# Mutating a nanobody against a GFA family protein

A methionine on one strand of the target lies against two phenylalanines of the starting binder, a meeting of flexible, sulfur-bearing side chain and flat aromatic rings. The target is a GFA family protein from Burkholderiaceae, and the binder is a 126-residue nanobody. All structures and binding changes here are computed, and none is measured in the lab.

Target sequence: MDNTVYRGSCLCGGVKLSLAAGPLAVALCHCQHCQKQSGSAFSAAMIVPAAAVEIDGTLSEFIDTSDSGQAVSRRFCGVCGSPVQTASAATDAQGITVIKAGLMDLPSMPAPQMQIYCDRAVSWMPDLPGTARFDRMPPAAESPSKE

Starting binder: QVQLVESGGGLVQAGGSLRLSCAVSGRTSDIAQVGWFRQAPGKEREFVATIFWILGFALYADSVKGRFTISRDTAKNMVFLQMNSLKIEDTALYYCAVALPGLGGPFNREDSYDYWGQGTQVTVSS

The predicted pose of the binder on its target:
Amino acid sequence: MDNTVYRGSCLCGGVKLSLAAGPLAVALCHCQHCQKQSGSAFSAAMIVPAAAVEIDGTLSEFIDTSDSGQAVSRRFCGVCGSPVQTASAATDAQGITVIKAGLMDLPSMPAPQMQIYCDRAVSWMPDLPGTARFDRMPPAAESPSKE
Amino acid sequence: QVQLVESGGGLVQAGGSLRLSCAVSGRTSDIAQVGWFRQAPGKEREFVATIFWILGFALYADSVKGRFTISRDTAKNMVFLQMNSLKIEDTALYYCAVALPGLGGPFNREDSYDYWGQGTQVTVSS
């Protein structure tokens, strides 16, 4: 592990985050829960080792049920509403967590490798070369570790 | 630093099977992906398959879907490529490659991978 630290913050600056490691995977999620939570056509999600994440500030929480039927903790800044982190029992068991990529300071916003829940994607969204698209979760994954 | 050693290549008849192995050593605690690429004589190296190390998701080139299966053993730091229903056009030098965590990037491009093995030859005869 080199000394690289990736930094980000919520819109108001009250929640700050530091990553001691880059993402293990980057996905766009098109499910309606992510669309509503983000206020966008999709959510950009970074899968990171939980031990690499340091969050400073206070997060509010909404316990949601994903399209796959799993309980999902959706954490956000209670002052400005910025979505910050998503966690579940499955991600906890794997030692990973999900960080919303929109919080990252440039140039450290990562590029996606995959898009999930594409059966919910808006029809006007152009293709992104170099990403694998799945109608729902990817097959053979054993868990819905992607948000 | 990450070191990669491929094995399992050889000569096989069309329609046959081979299993390639990639031993990953060195600093392996932070691997994001391990992939297989191949290069036939006179051609550019092309993507074959990749697996997300921790997550276990696998992605394949269209030309090998349904015939090849990538898998990994995280306890032994090994990646495998099971190649079934081999065709003459599968003849190539097969490389294992590791992507470290970083700013992401396309899963099927060479420049998304940071470390490479020396390759193992697969020759498919009629």

Numbering is sequential along each chain and follows no antibody scheme. The methionine is target M114, and the phenylalanines are binder F52 and F57. Every mutation is in the binder, and each variant is compared with the running best, initially the starting design.

## R27M and L55D

R27 in CDR1 has no lasting contact with the target, while L55 in CDR2 rests against target I47. Owing to these mutations, the complex is predicted to weaken sharply. The variant cannot be placed reliably on the target. Putting a charged aspartate beside a nonpolar isoleucine is a plausible cause, though R27M may contribute.

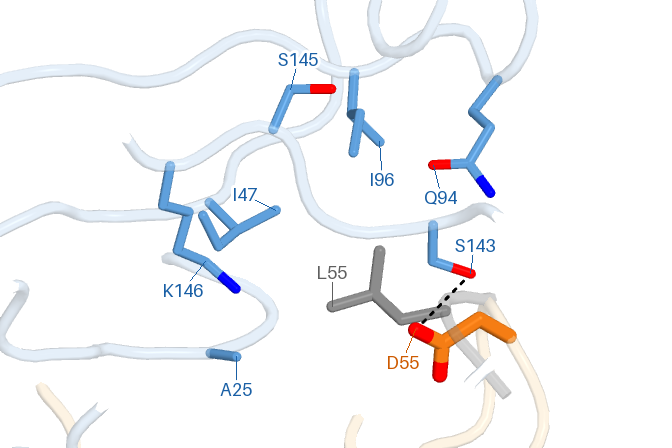
L55D near target I47, Q94 and I96, with the old side chain gray, the new one orange and target residues blue. These views use one predicted model apiece and draw its polar contacts as dashes; the discussion ignores those that don't recur across predictions.

## G102M and G105W

Both glycines are in CDR3: G102 grazes target Y6, G22 and P23, and G105 grazes target A111, P112 and Q113. As long as this pair is included, the binder is expected to fall far short of the running best. No trustworthy bound structure emerges. Two large side chains added together may crowd the loop or change its shape.

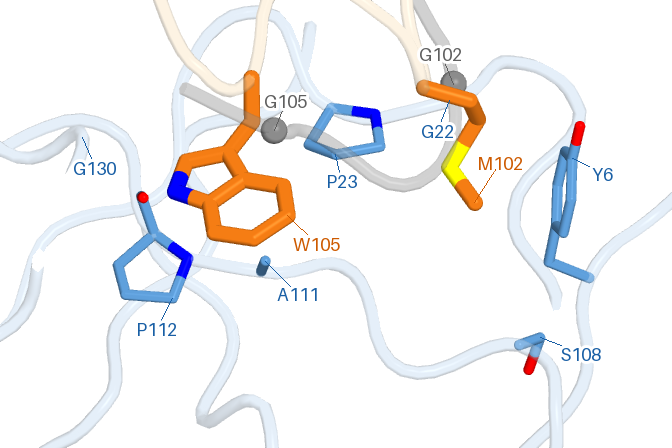
G102M and G105W near target Y6, G22, P23, A111 and P112.

## L103G and F107Y

In CDR3, L103 leans on target Y6 and S108 and forms a backbone hydrogen bond with target A111. F107 lies against target T131 and A132. In the presence of both mutations, predicted binding appears unaffected, and the running best stays.

G103 lets go of the target, but Y107 extends its contacts to target Q113 and G130, and binder P101 picks up target L24. The gains may offset the loss, or the leucine may contribute little.

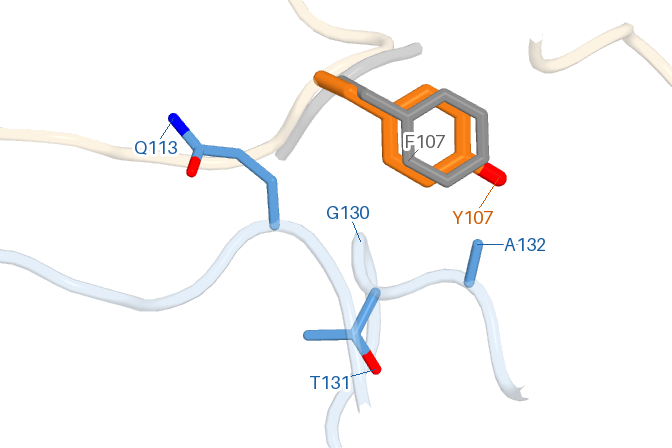
F107Y beside target Q113, G130, T131 and A132.

## A32G and F52L

A32 in CDR1 touches target L24, and F52 in CDR2 covers target A25, Q113 and M114. If these mutations are introduced, binding is predicted to weaken. G32 loses its contact, L52 only brushes target L24, A25 and M114, and binder P101 leaves target G22. Both side chains shrink, which probably leaves this largely nonpolar patch underfilled.

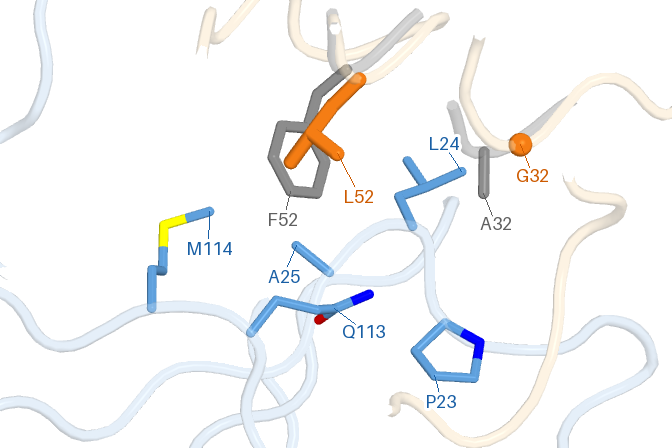
A32G and F52L near target L24, A25, Q113 and M114.

## D30G and L103Y

D30 in CDR1 holds no consistent contact, and L103 still meets target Y6, S108 and A111. With these mutations, the modelled complex stays intact as before, and the starting design remains the running best. Neither new residue engages the target. Losing the leucine's contacts again costs little, suggesting that they are dispensable.

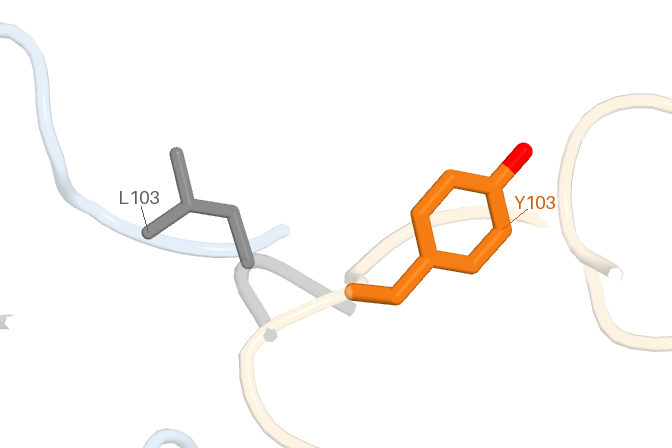
L103Y, with the old binder laid onto the new pose and no target residue near enough to draw.

## G56F and F107D

G56 in CDR2 lightly touches target A140, and F107 rests on target T131 and A132. As long as both mutations are present, the binder is predicted to underperform the running best by a wide margin. Its position on the target becomes uncertain. Aspartate may suit the uncharged surface by target A132 poorly, or a ring may not fit at binder position 56.

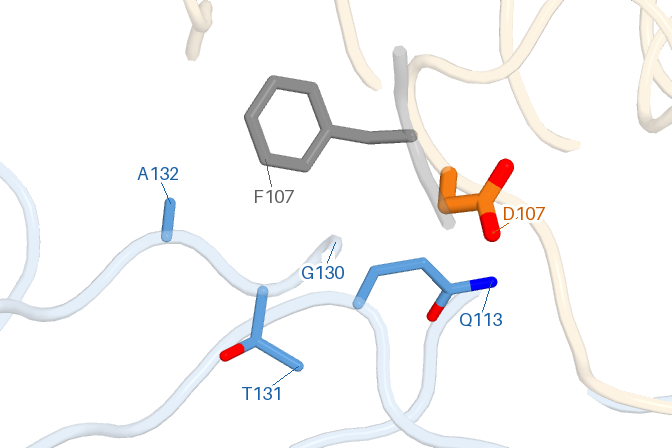
F107D by target Q113, G130, T131 and A132, with the variant laid onto the earlier design's pose.

## I54V and F57W

In CDR2, I54 contacts target L24, and F57 lies between target M114 and P138. In the presence of these mutations, predicted binding appears enhanced, and both are carried into a new running best.

V54 keeps target L24, while W57 retains the old contacts and adds target I47 and M137. The broader indole ring probably fills this hydrophobic patch better, although the valine's share is not tested separately.

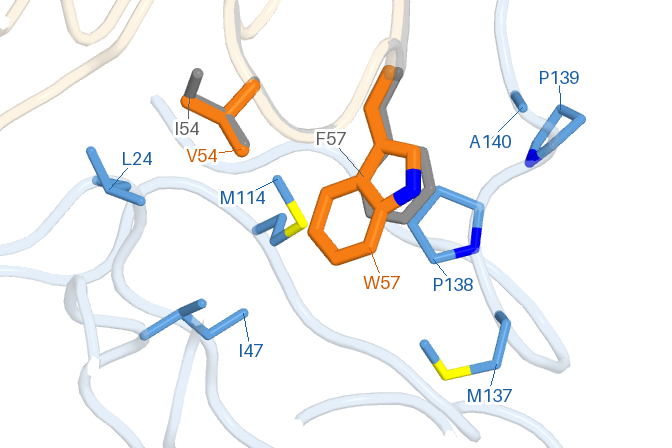
I54V and F57W among target L24, I47, M114, M137 and P138.

## A32F and G56Y

In the running best, A32 skims target P23 and L24, and G56 makes a backbone hydrogen bond with target A141. If both are mutated in this way, binding is expected to weaken greatly.

Y56 keeps that bond, and F32 spreads over target P23, L24, A25 and Q113. Binder L55 gains target L24, but binder Q33 loses its hydrogen bond to target Q113 and L103 leaves target Y6. The added bulk may be pushing neighbours out of place.

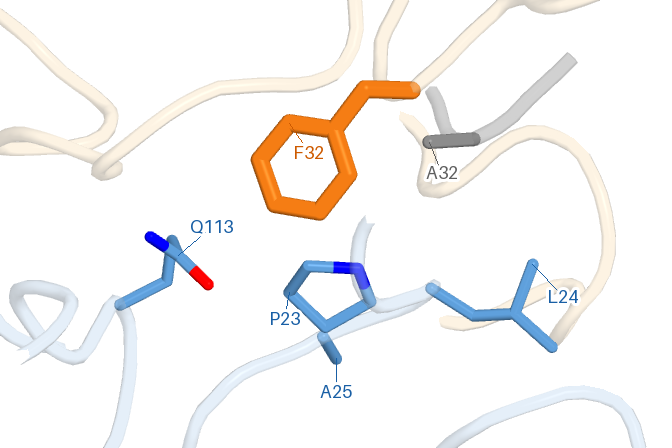
A32F against target P23, L24, A25 and Q113.

## G56L and G105F

These glycines form backbone hydrogen bonds, G56 with target A141 and G105 with target A111. Owing to the two mutations, the complex is predicted to strengthen, and this variant becomes the running best.

L56 keeps its bond and nestles against target A140 and E142. The binder's framework joins in: R72 pairs its backbone with target A141 and S143, and T74 hydrogen-bonds to target E142. The F105 backbone now bonds to target Q113, while binder P106 and F107 leave target G130. Leucine may help settle the target's C-terminal tail against the framework, though either mutation could supply the gain.

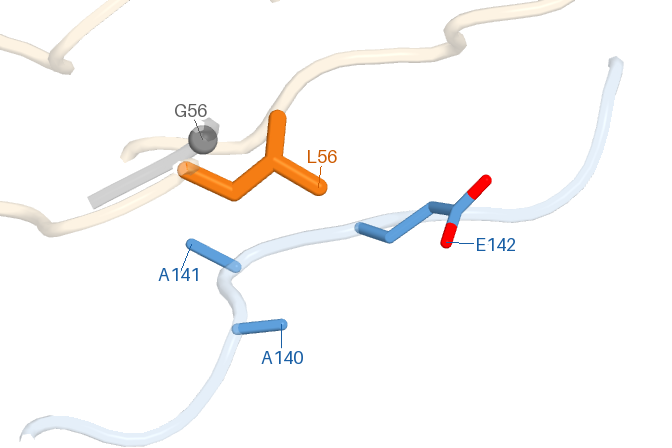
G56L alongside target A140, A141 and E142.

## L103I and F105T

L103 now sits among target Y6, P23, L106 and P110, and F105 has its backbone bond to target Q113. With this pair included, the binder is expected to track the running best closely, and does not replace it.

I103 retains only target Y6, T105 just brushes target Q113, and binder G102 loses a backbone bond to target P23. These losses do not explain the level result, but they suggest that this part of CDR3 is forgiving.

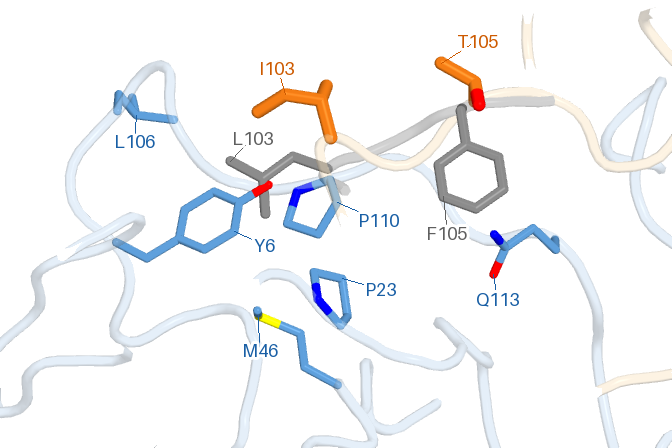
L103I and F105T near target Y6, P23, L106, P110 and Q113.

## L56E and F105L

L56 lies along target A140 to E142, and F105 bonds through its backbone to target Q113. In the presence of these mutations, computed binding appears diminished.

Both positions keep their backbone bonds, but E56 gives up the side-chain packing, and the hydrogen bonds from binder R72 and T74 to the tail disappear. Repulsion between the new glutamate and target E142 is a likely cause, especially as the previous variant tolerates losing the ring at binder position 105.

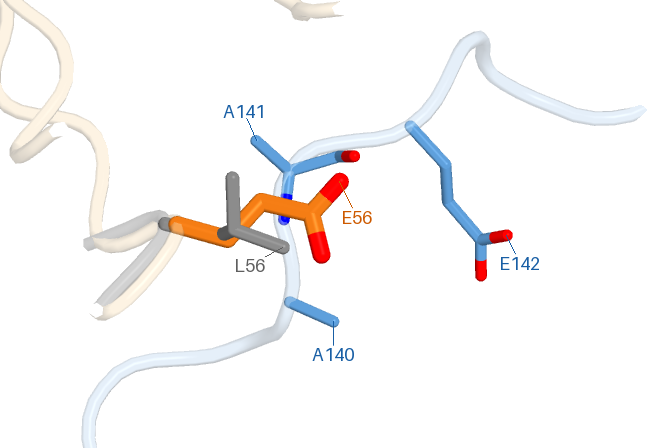
L56E next to target A140, A141 and E142.

## A32Y and F107Y

A32 touches target L24, and F107 contacts target Q113 and T131. If these tyrosines are introduced, binding is predicted to weaken.

Y32 lies on target P23 and L24 and hydrogen-bonds to target Q113, while Y107 rests on target T131 and A132. Binder L55 gains target L24, but P101 and G102 lose their hold on target G22 and P23, and T74 no longer packs against target E142. As with A32F, a ring at position 32 may displace nearby contacts.

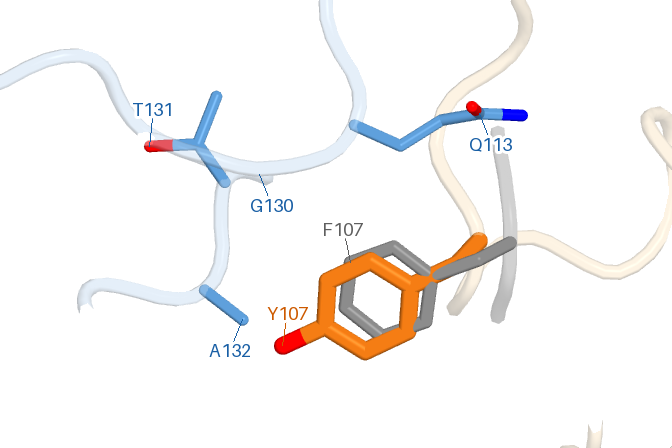
F107Y near target Q113, G130, T131 and A132.

## R27V and W57Y

R27 grazes target M1, while W57 spans target I47, M114, M137 and P138. Owing to these mutations, the modelled complex weakens.

V27 makes no lasting contact, and Y57 reaches only target M114 and P138, as phenylalanine does in the starting design. The tail contacts shift too: binder L56 loses target A140 and E142, R72 loses its bond to target A141, and framework S71 and F80 meet target P144. The smaller ring is the likelier cause.

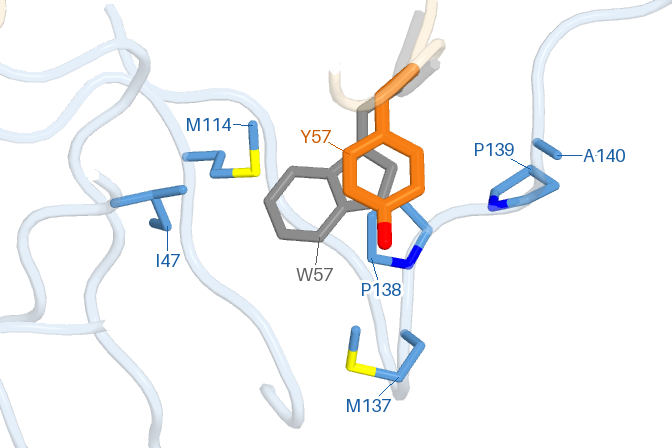
W57Y among target I47, M114, M137 and P138.

## G102S and G104S

In CDR3, G102 has a backbone bond with target P23, and G104 lightly touches target P110 and A111. As long as both serines are included, the binder is predicted to match the running best, which stays in place. S102 merely brushes target P23, and S104 makes no regular contact. The loop seems able to accommodate small polar side chains here.

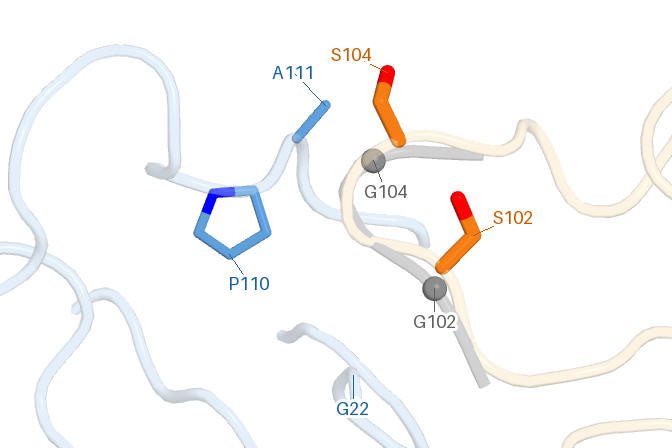
G102S and G104S near target G22, P110 and A111.

## L103A and G104L

L103 contacts target Y6, P23, L106 and P110, and G104 skims target P110 and A111. In the presence of this pair, predicted binding appears reduced.

A103 disengages, L104 only grazes target A111, and binder F105 loses its backbone bond to target Q113. Since other variants shed contacts at position 103 cheaply, the bulky leucine at 104 is more suspect, perhaps because it distorts the loop.

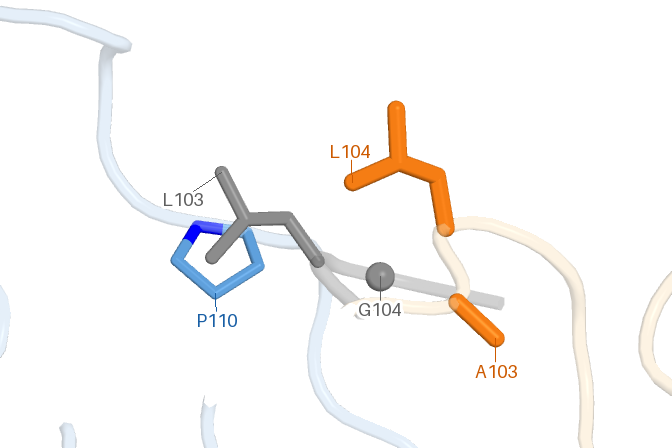
L103A and G104L near target P110, with the old binder laid onto the new pose.

## A32H and L103M

A32 rests on target L24, and L103 on target Y6, P23, L106 and P110. If these mutations are introduced, binding is expected to weaken severely. There is no dependable complex to inspect. Methionine is a mild replacement for leucine, so suspicion falls on histidine, another ring at position 32.

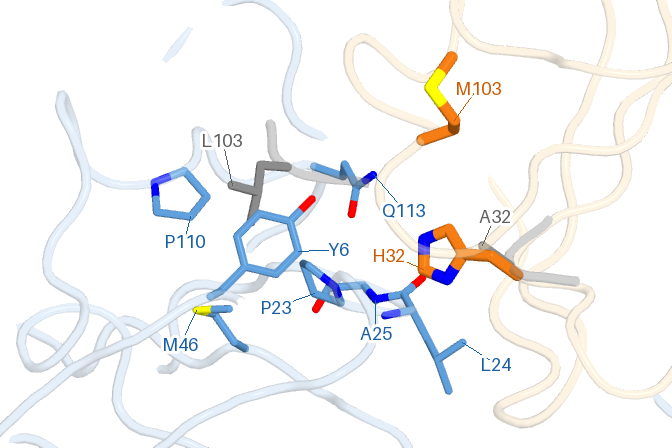
A32H and L103M near target Y6, P23, L24 and P110, with the variant laid onto the earlier design's pose.

## I51S and L56F

Both CDR2 residues meet the tail: I51 touches target A141, and L56 runs along target A140 to E142. Owing to these mutations, the predicted complex weakens drastically. No convincing binding arrangement is found. Serine removes hydrophobic bulk that may support CDR2, and phenylalanine may fit the tail less well than leucine, so either could be responsible.

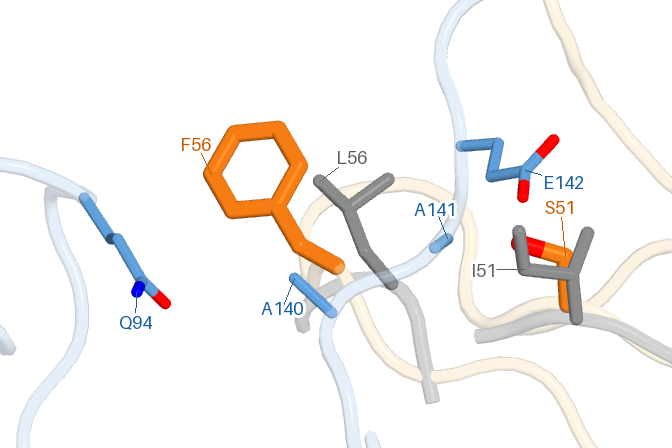
I51S and L56F near target Q94, A140, A141 and E142.

## L103S and F107Y

L103 sits against target Y6, P23, L106 and P110, and F107 against target Q113 and T131. As long as these mutations are included, the binder is predicted to outbind the running best, and both are kept.

The new side chains touch only lightly, S103 at target Q113 and Y107 at target Q113 and G130 to A132. Binder F105 now settles onto target P23 and V26, and the backbone bond to target Q113 passes from F105 to G104. Binder V54 leaves target L24. The pair probably lets CDR3 reseat itself. Neither a small residue at 103 nor tyrosine at 107 brings a gain in its earlier pairings, so context seems to matter.

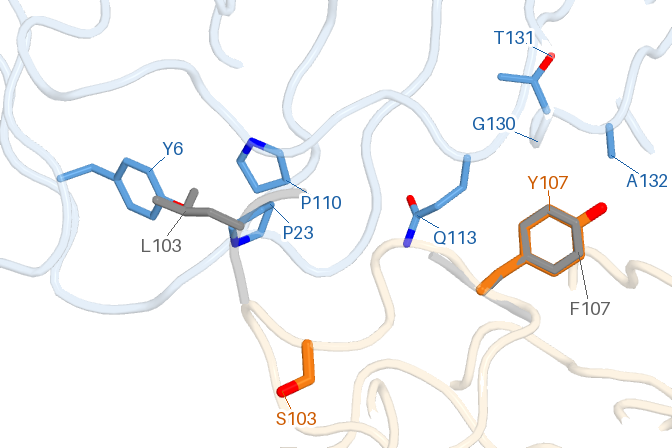
L103S and F107Y near target Y6, P23, P110, Q113, T131 and A132.

## The overall best design

The best design carries I54V, G56L, F57W, L103S, G105F and F107Y. It is predicted to bind far better than the starting design, with a confidently modelled interface.

Final binder: QVQLVESGGGLVQAGGSLRLSCAVSGRTSDIAQVGWFRQAPGKEREFVATIFWVLLWALYADSVKGRFTISRDTAKNMVFLQMNSLKIEDTALYYCAVALPGSGFPYNREDSYDYWGQGTQVTVSS

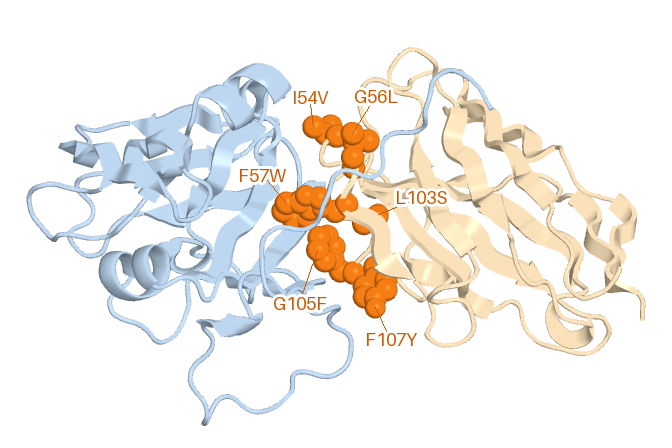
The whole final complex, with the target pale blue, the binder pale orange and side chains that differ from the start as orange spheres.

## What this target wants from a binder

Mutations come in pairs throughout, so preferences at single positions are inferences. The predictions favor a hydrophobic CDR2 around target M114: phenylalanine at binder position 52, leucine at 55 against target I47, and tryptophan at 57 reaching target I47, M137 and P138. Binder L59 extends this surface to target A132 and F134.

Along the target's tail, they favor isoleucine at binder position 51 and leucine at 56, with framework R72 and T74 supplying hydrogen bonds to target A141 through S143. Alanine suits binder position 32, against target L24, leaving neighbouring Q33 to bond with target Q113.

In CDR3, the favored arrangement has glycines at 102 and 104 bonding to target P23 and Q113, serine at 103 paired with tyrosine at 107, and phenylalanine at 105 lying across target P23, A25, V26, P110 and Q113.

The predictions argue against acidic residues at binder positions 55, 56 and 107, rings at 32 and 56, smaller side chains at 52 and 57, and bulk at 102 and 104.